Engineer: The target is the phage integrase central domain-containing protein from Moraxella caprae: MDPLENRDAQKQNELIKRANTLNHFIDEWQTIQHAKNLAPDTYRKQNDNTARIRKSLGHLQITDISPATIIEFVNDIQKTRIYKGIEVKGVLKSILQIAVSRRIINHNPASDLTGTYT

The starting nanobody, numbered sequentially along its chain, is: QVQLQESGGGLVQPGGSLRLSCAASGSISGRSAQGWYRQTPGNQRELVATIFRYGYPLYADSLKGRFTISRENAENTVYLQMNSLKPEDTAIYYCKYFRLDESYELIPYWGQGTQVTVSS

A model of the two together, with the target as the first chain:
């Protein structure tokens, strides 16, 4: 690869990386939820759940999110709030399903988790 | 404040085509999505298509393959190309713009709407 082609490939890869952070899939998921005309309390609850996900995992590449990553994140929440952890895990699974549907990842890493409360 | 200007609606025969445009102006930072919803009398506004910040499109399943959403990157203008139009596509089409604020809340903005009528 010549130097100019390598530079263009690196620039393209950086753009793809920015587009494929978990934060950007959370943004898309929120827009999709808004289209469902849900009750206001449901939106508030979803925003609390996504805020927790963004704070801990939002900067990660979607392809770097493993089952172990999710278990660690959910277990941290469940140290004090078991039902909140269940709720946040469900939202995270739904967000990751967008990436599965677009074939960015082949399998939802939130599926079939062990080591978290259910 | 975001202001939206729709254009391109009108009367068309079944099987025909229309192209809607939606130009956004004002406070343009923070756009997470911009797209189109439609409404028939007595019903809620429903999604037609949206384009996300990095260019990913989302379409309502019933419209797959007939409508195409696109964006003019330099101008904050989004287009909806509507092909193979059917009488059931008759509706007011609204541009919708989503801004994601610093607290990650979606702030929706609506256009005034443009009428699309598909009739022989």
């Amino acid at each position: 690869m010549d130097p100019l082609e390598n530079r263009d490939a690196q620039k393209q890869n950086e753009l793809i990386k920015r587009a494929n952070t978990l934060n950007h899939f959370i943004d898309e998921w929120q827009t999709i939820q808004h289209a469902k005309n849900l009750a206001p309390d449901t939106y508030r609850k979803q925003n609390d759940n996504t805020a927790r996900i963004r704070k801990s995992l939002g900067h990660l590449q979607i392809t770097d999110i493993s089952p172990a990553t999710i278990i660690e994140f959910v277990n941290d929440i469940q140290k004090t709030r078991i039902y909140k952890g269940i709720e946040v895990k469900g939202v995270l699974k739904s967000i990751l399903q967008i990436a599965v549907s677009r074939r960015i990842i082949n399998h939802n890493p939130a599926s079939d988790l062990t080591g978290t409360y259910t | 404040q975001v202001q939206l200007q729709e254009s391109g609606g009108g009367l068309v025969q079944p099987g025909g085509s229309l192209r809607l445009s939606c130009a956004a102006s004002g406070s343009i930072s923070g756009r997470s999505a911009q797209g189109w919803y439609r409404q028939t009398p007595g019903n809620q506004r429903e999604l037609v298509a949206t384009i996300f910040r990095y260019g990913y499109p989302l379409y309502a399943d019933s419209l797959k393959g007939r409508f195409t959403i696109s964006r003019e990157n330099a101008e904050n203008t989004v287009y909806l190309q509507m092909n193979s139009l059917k009488p059931e596509d008759t509706a007011i089409y609204y541009c919708k713009y989503f801004r994601l604020d610093e607290s990650y809340e979606l702030i929706p903005y609506w256009g005034q709407g443009t009428q699309v009528t598909v009739s022989s």

Analyst: All structures and outcomes here are computed predictions, and real binding may differ.

Engineer: The first trial is S32V, in the binder's CDR1. What happens?

Analyst: Predicted affinity rises, so this becomes the working design. Ser32 only grazes the target's Thr31, whereas valine rests against Asp27 on the same helix. Its branched side chain probably fills space that serine leaves open.

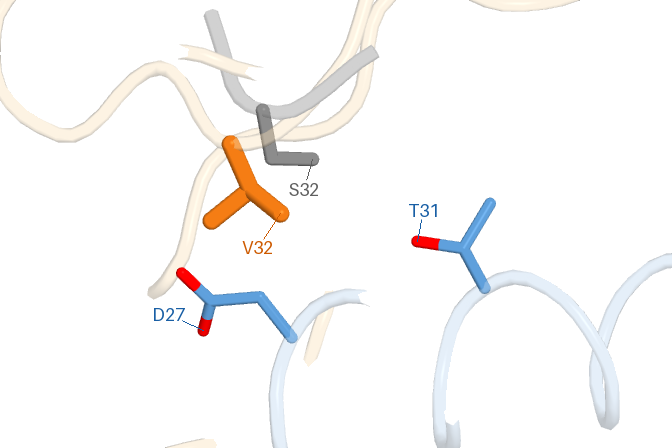
S32V near Asp27 and Thr31, with the old side chain gray, the new one orange and target residues blue. Each close-up shows one of several predicted models, with close polar atoms joined by dashes; the text counts only contacts that most of the models share.

Engineer: What about L58N in CDR2 with Y104K in CDR3?

Analyst: The pair is inferior by the score and is dropped. Leu58 lies against the target's Ile32, which polar asparagine scarcely reaches. Tyr104 covers the target's Ala51, Arg54 and Lys55, while lysine keeps only Arg54 and brings positive charge to a positive patch. Either substitution could be responsible.

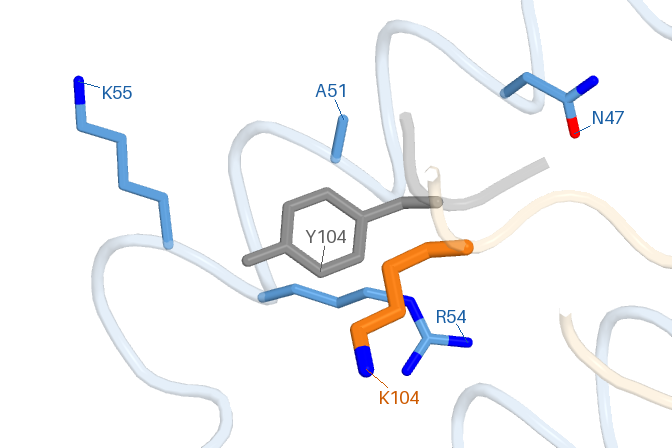
Y104K with target residues Ala51, Arg54 and Lys55.

Engineer: And R53Y in CDR2 with L106I in CDR3?

Analyst: Predicted affinity falls, so neither stays. Arg53 brushes the target's Asp27, but tyrosine finds no lasting partner. Leu106 spans the target's Gln30 and His34, while isoleucine, which branches nearer the backbone, keeps only Gln30. The two effects cannot be separated here.

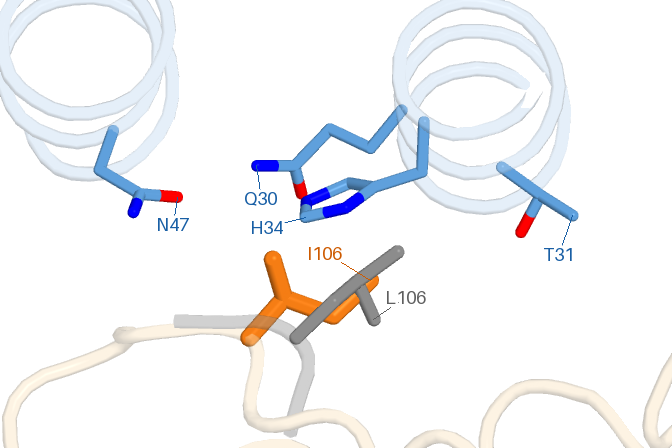
L106I with target residues Gln30 and His34.

Engineer: How does Y104L fare?

Analyst: It is level by the score, and Tyr104 stays. Leucine retains the target's Ala51 and Arg54 but not Lys55. Nearby, the binder's Leu106 trades contact with the target's His34 for a backbone hydrogen bond to Asn47. An aromatic ring seems dispensable at 104.

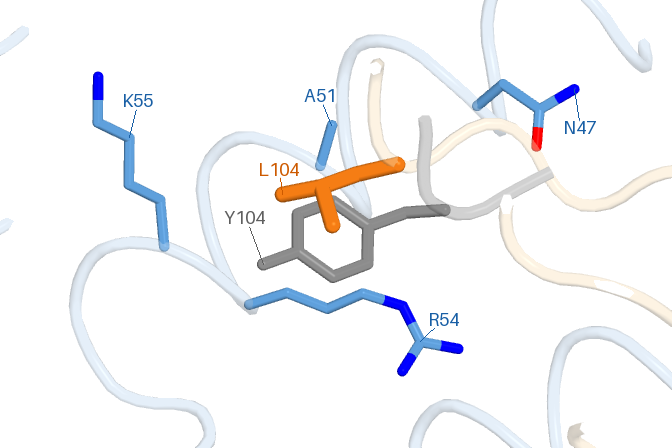
Y104L with target residues Ala51, Arg54 and Lys55.

Engineer: What does R53N do?

Analyst: Predicted affinity hardly moves, and the working design stands. Asparagine gives up arginine's glancing contact with the target's Asp27. Although opposite charges attract, this pair apparently contributes little in the current pose.

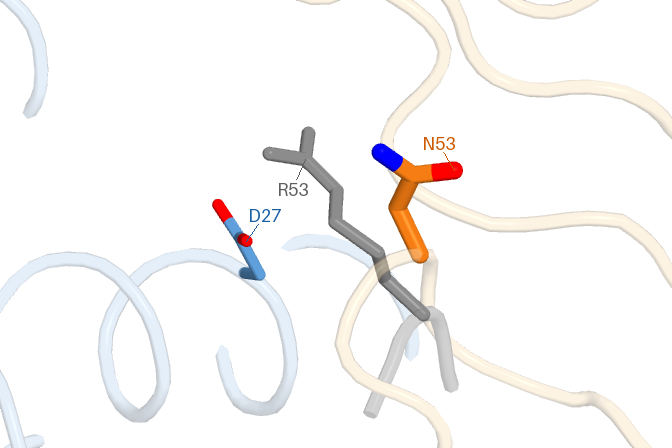
R53N with the target's Asp27.

Engineer: Suppose R53L comes with L106R?

Analyst: Predicted affinity falls sharply, and both are discarded. The variant cannot be placed reliably on the target, so its contacts are unknown. Since asparagine is tolerated at 53, I suspect the long, charged arginine at 106, where leucine meets the target's Gln30 and His34, but that is an inference.

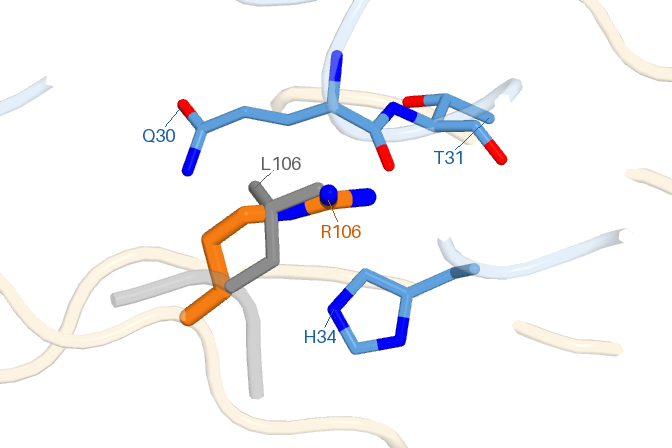
L106R laid onto the earlier design's pose, with target residues Gln30, Thr31 and His34.

Engineer: What about S103D in CDR3?

Analyst: It is comparable by the score and is not adopted. Serine and aspartate both just skim the target's Ala51, so the added charge seems to have little to work with.

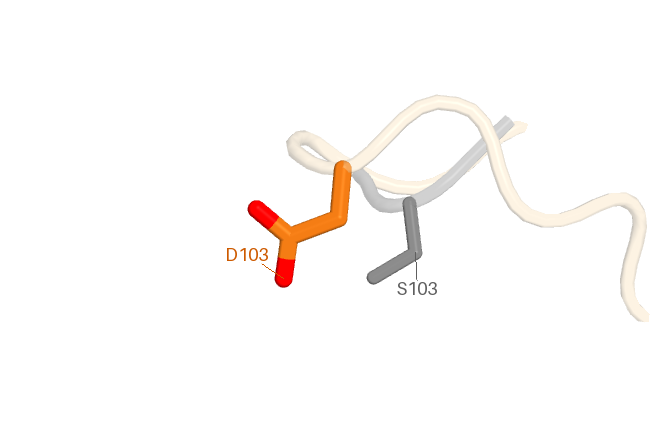
S103D, with no target residue close enough to be drawn.

Engineer: Next comes F52H in CDR2 with Y104E.

Analyst: That is far inferior by the score, so we keep neither. Histidine retains phenylalanine's contacts with the target's Glu28 and Thr31 and adds Asp27. Glutamate still meets Ala51, Arg54 and Lys55, though without a salt bridge. Elsewhere, the binder's Gln44 loses its hydrogen bond to the target's Asn37, and Tyr56 leaves the target's Arg102. Burying more polar groups may be costly, but the contacts do not fully explain so large a drop.

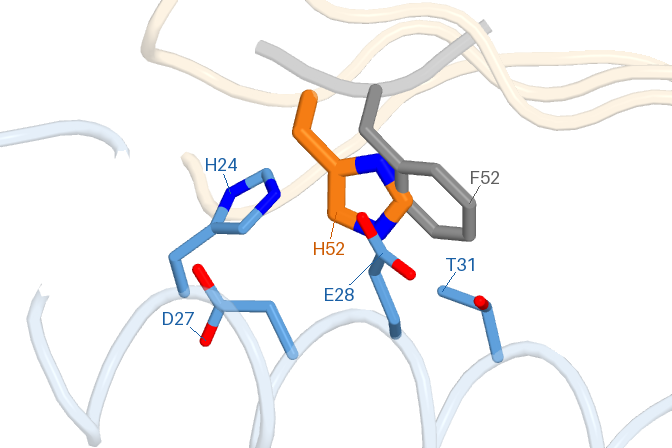
F52H with target residues Asp27, Glu28 and Thr31.

Engineer: And V32H with Y56S in CDR2?

Analyst: Predicted affinity falls, and the pair is set aside. Histidine loses valine's hold on the target's Asp27. Tyr56 lies against the target's Glu28 and Arg102, and serine replaces that with a hydrogen bond to Arg102. Losing valine is a plausible cause, given its earlier benefit, though serine may share the blame.

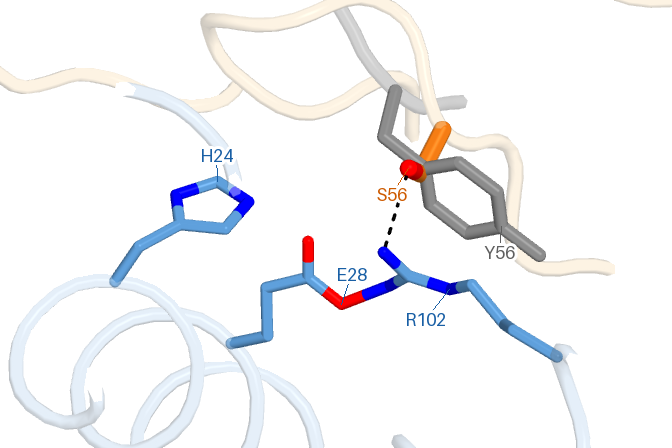
Y56S with target residues Glu28 and Arg102.

Engineer: What happens with F52S?

Analyst: Predicted affinity is about unchanged, and Phe52 remains. Serine gives up the ring's packing on the target's Glu28 and Thr31, only brushing His24 and Glu28. Other binder residues may compensate: Thr50 meets Thr31, while Tyr37 and Arg45 form hydrogen bonds with the target's His34 and Asn37, respectively.

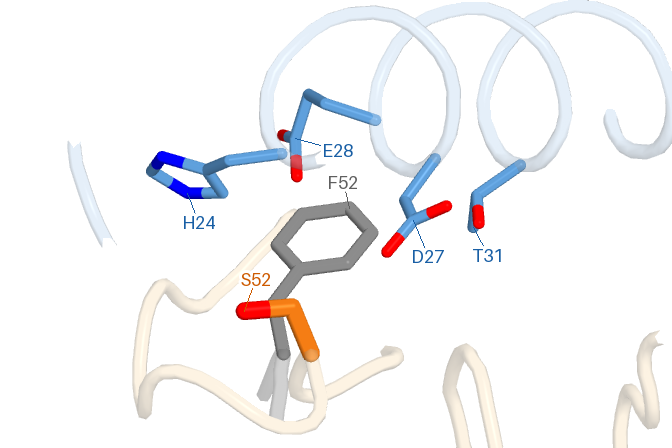
F52S with target residues His24, Glu28 and Thr31.

Engineer: How about L106P?

Analyst: The two designs are on a par by the score, so leucine stays. Proline keeps the target's His34 but loses Gln30, while the binder's Lys96 gains a hydrogen bond to His34. This position evidently accepts a compact, rigid, nonpolar residue.

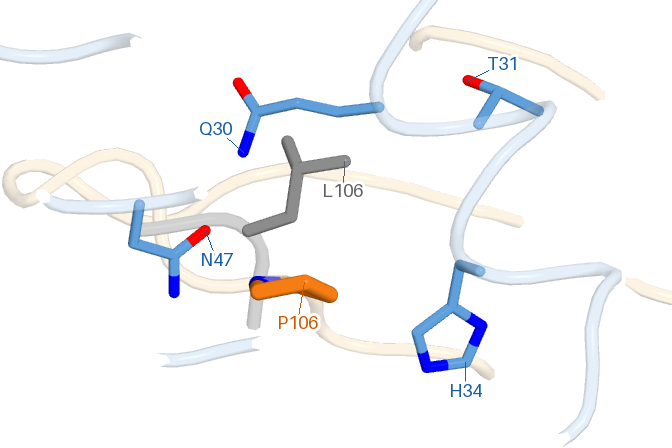
L106P with target residues Gln30 and His34.

Engineer: What does Y56K do?

Analyst: It is superior by the score and joins the working design. Lysine gives up tyrosine's contacts with the target's Glu28 and Arg102 and makes no stable ones itself. However, the binder's Phe52 now reaches the target's His24, Tyr54 swaps packing on His24 for a backbone hydrogen bond, and Leu106 exchanges His34 for a backbone bond to Asn47. Removing the ring may let the loops settle differently, but the contacts offer no direct explanation.

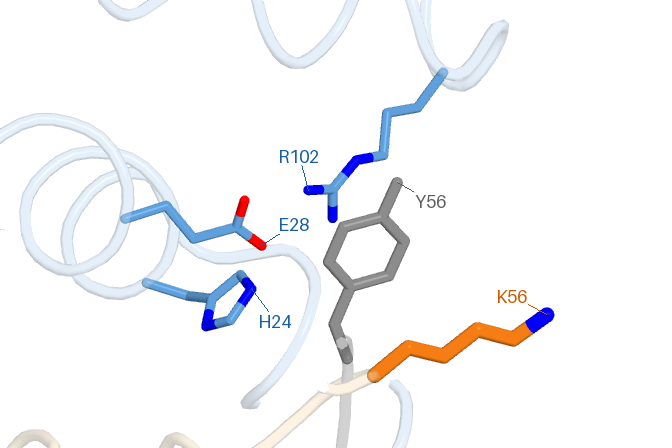
Y56K with target residues His24, Glu28 and Arg102.

Engineer: Now E105Y with L106V, both in CDR3?

Analyst: Predicted affinity rises, and both are carried forward. Glu105 touches only the target's Asn47, while tyrosine covers Asn47, Asp48 and Ala51 and hydrogen bonds to Asp48. A neutral hydrogen-bond donor should suit that acidic neighbor better than another negative charge. Valine preserves leucine's contact with Gln30 and backbone bond to Asn47. The binder's Tyr37 and Lys96 also gain hydrogen bonds, to the target's Thr31 backbone and His34. Tyrosine looks the likelier contributor, though the substitutions arrive together.

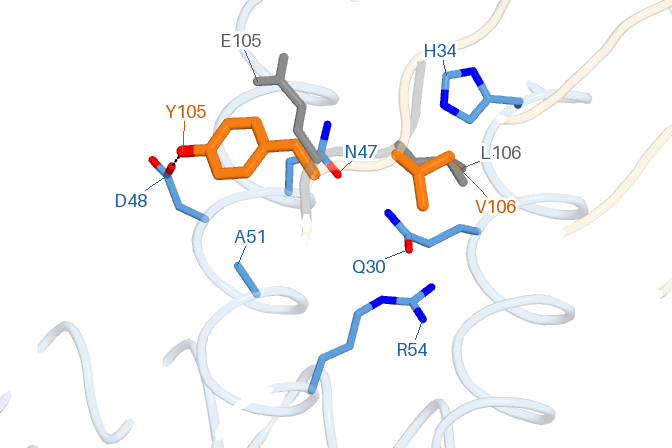
E105Y and L106V with target residues Gln30, Asn47, Asp48 and Ala51.

Engineer: What about Y54R in CDR2 with Y105K?

Analyst: The variant is far inferior by the score and is dropped. No dependable pose emerges. It removes two binder rings: Tyr54 from the target's Leu15, Arg18 and Ala19, and Tyr105 from the Asp48 patch. Flexible, charged side chains may replace that packing poorly, and the new arginine could repel Arg18.

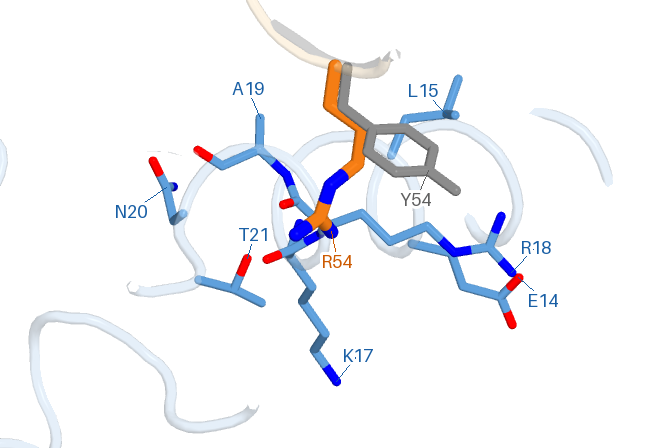
Y54R laid onto the earlier design's pose, with target residues Leu15, Arg18 and Ala19.

Engineer: And Y105G alone?

Analyst: Predicted affinity falls steeply, so tyrosine stays. Glycine barely reaches the target's Asn47, leaving Asp48 and Ala51 behind, and may loosen the loop. The binder's Arg53 also loses a salt bridge that the working design now makes with the target's Asp27. New backbone hydrogen bonds elsewhere do not make up the difference, supporting Tyr105 as an anchor.

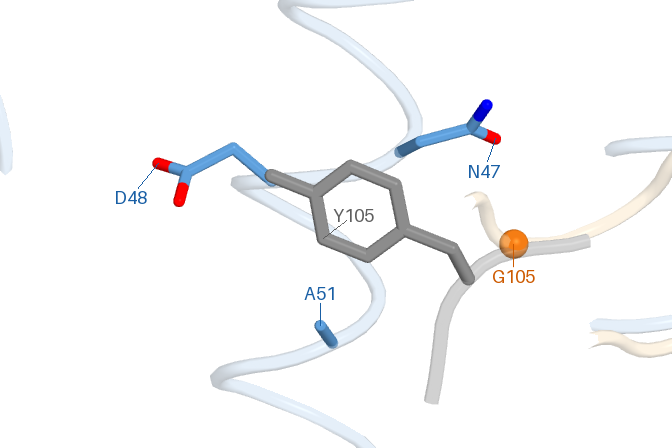
Y105G with target residues Asn47, Asp48 and Ala51.

Engineer: What comes of K56T?

Analyst: Predicted affinity holds about steady, and lysine is retained. Threonine rests on the target's His24, where lysine has no regular partner, but the binder's Leu58 loses Ile32 and Lys96 loses its bond to His34. A positive charge at 56 seems unnecessary.

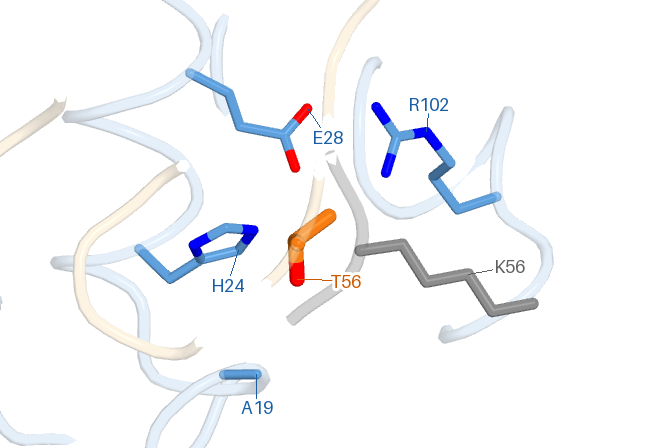
K56T with target residues His24, Glu28 and Arg102.

Engineer: And K56T combined with F52L?

Analyst: It is equivalent by the score, leaving the working design unchanged. Leucine keeps phenylalanine's contacts with the target's His24, Glu28 and Thr31, losing Asp27, while threonine hydrogen bonds to His24. A smaller nonpolar side chain appears adequate at 52.

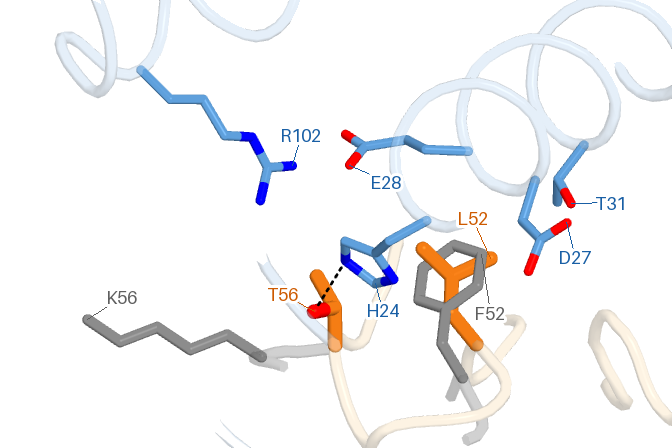
F52L and K56T with target residues His24, Asp27, Glu28 and Thr31.

Engineer: What about P57I in CDR2 with F98L in CDR3?

Analyst: Predicted affinity is much the same, and neither is kept. Neither proline nor isoleucine at 57 engages the target consistently. Leucine at 98 meets the target's Thr31 and His34 just as phenylalanine does, suggesting that nonpolar bulk matters more there than aromaticity.

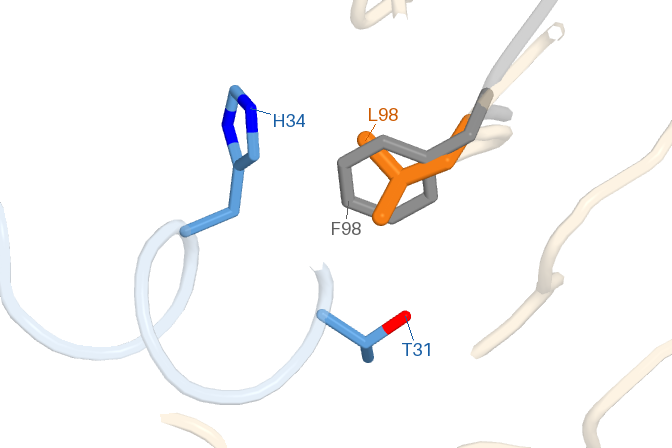
F98L with target residues Thr31 and His34.

Engineer: Which design is best overall?

Analyst: The one carrying S32V, Y56K, E105Y and L106V. It is far superior to the start by the score, with a confidently predicted interface: QVQLQESGGGLVQPGGSLRLSCAASGSISGRVAQGWYRQTPGNQRELVATIFRYGKPLYADSLKGRFTISRENAENTVYLQMNSLKPEDTAIYYCKYFRLDESYYVIPYWGQGTQVTVSS

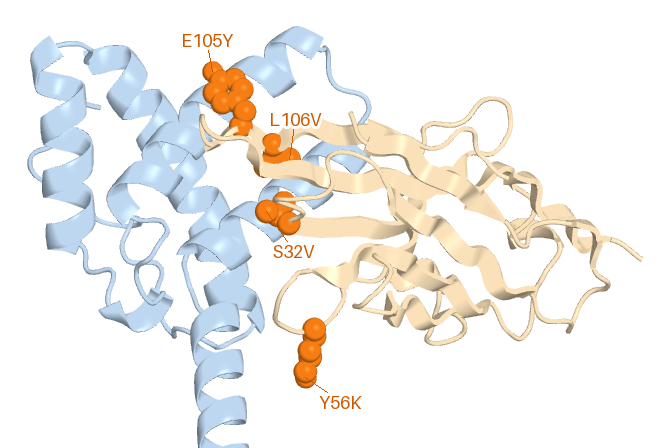
The final complex, with the target pale blue, the binder pale orange and side chains that differ from the start as orange spheres.

Engineer: So what does this target want from a binder?

Analyst: The predictions favor broad, largely nonpolar packing along its helices, with a few well-placed polar bonds. In CDR3, they favor Tyr105 bonded to the target's Asp48, tyrosine or leucine at 104 over Ala51 and Arg54, and a compact nonpolar residue at 106 by Gln30.

Along the target's helix from His24 to Ala35, the binder's Val32 meets Asp27, Leu58 covers Ile32, and phenylalanine or leucine at 98 covers Thr31 and His34. Tyr37, Arg53 and Lys96 supply polar links, while Tyr54 reaches the target's Leu15, Arg18 and Ala19. Binder positions 52, 53 and 103 allow some variation, and 56 does better with lysine than tyrosine, with threonine about as good as lysine.

The clearest thing to avoid is stripping the side chain from 105. Charged replacements at binder positions 54, 104, 105 and 106 also accompany falls in predicted affinity, although each comes paired with another substitution, so their individual costs remain uncertain.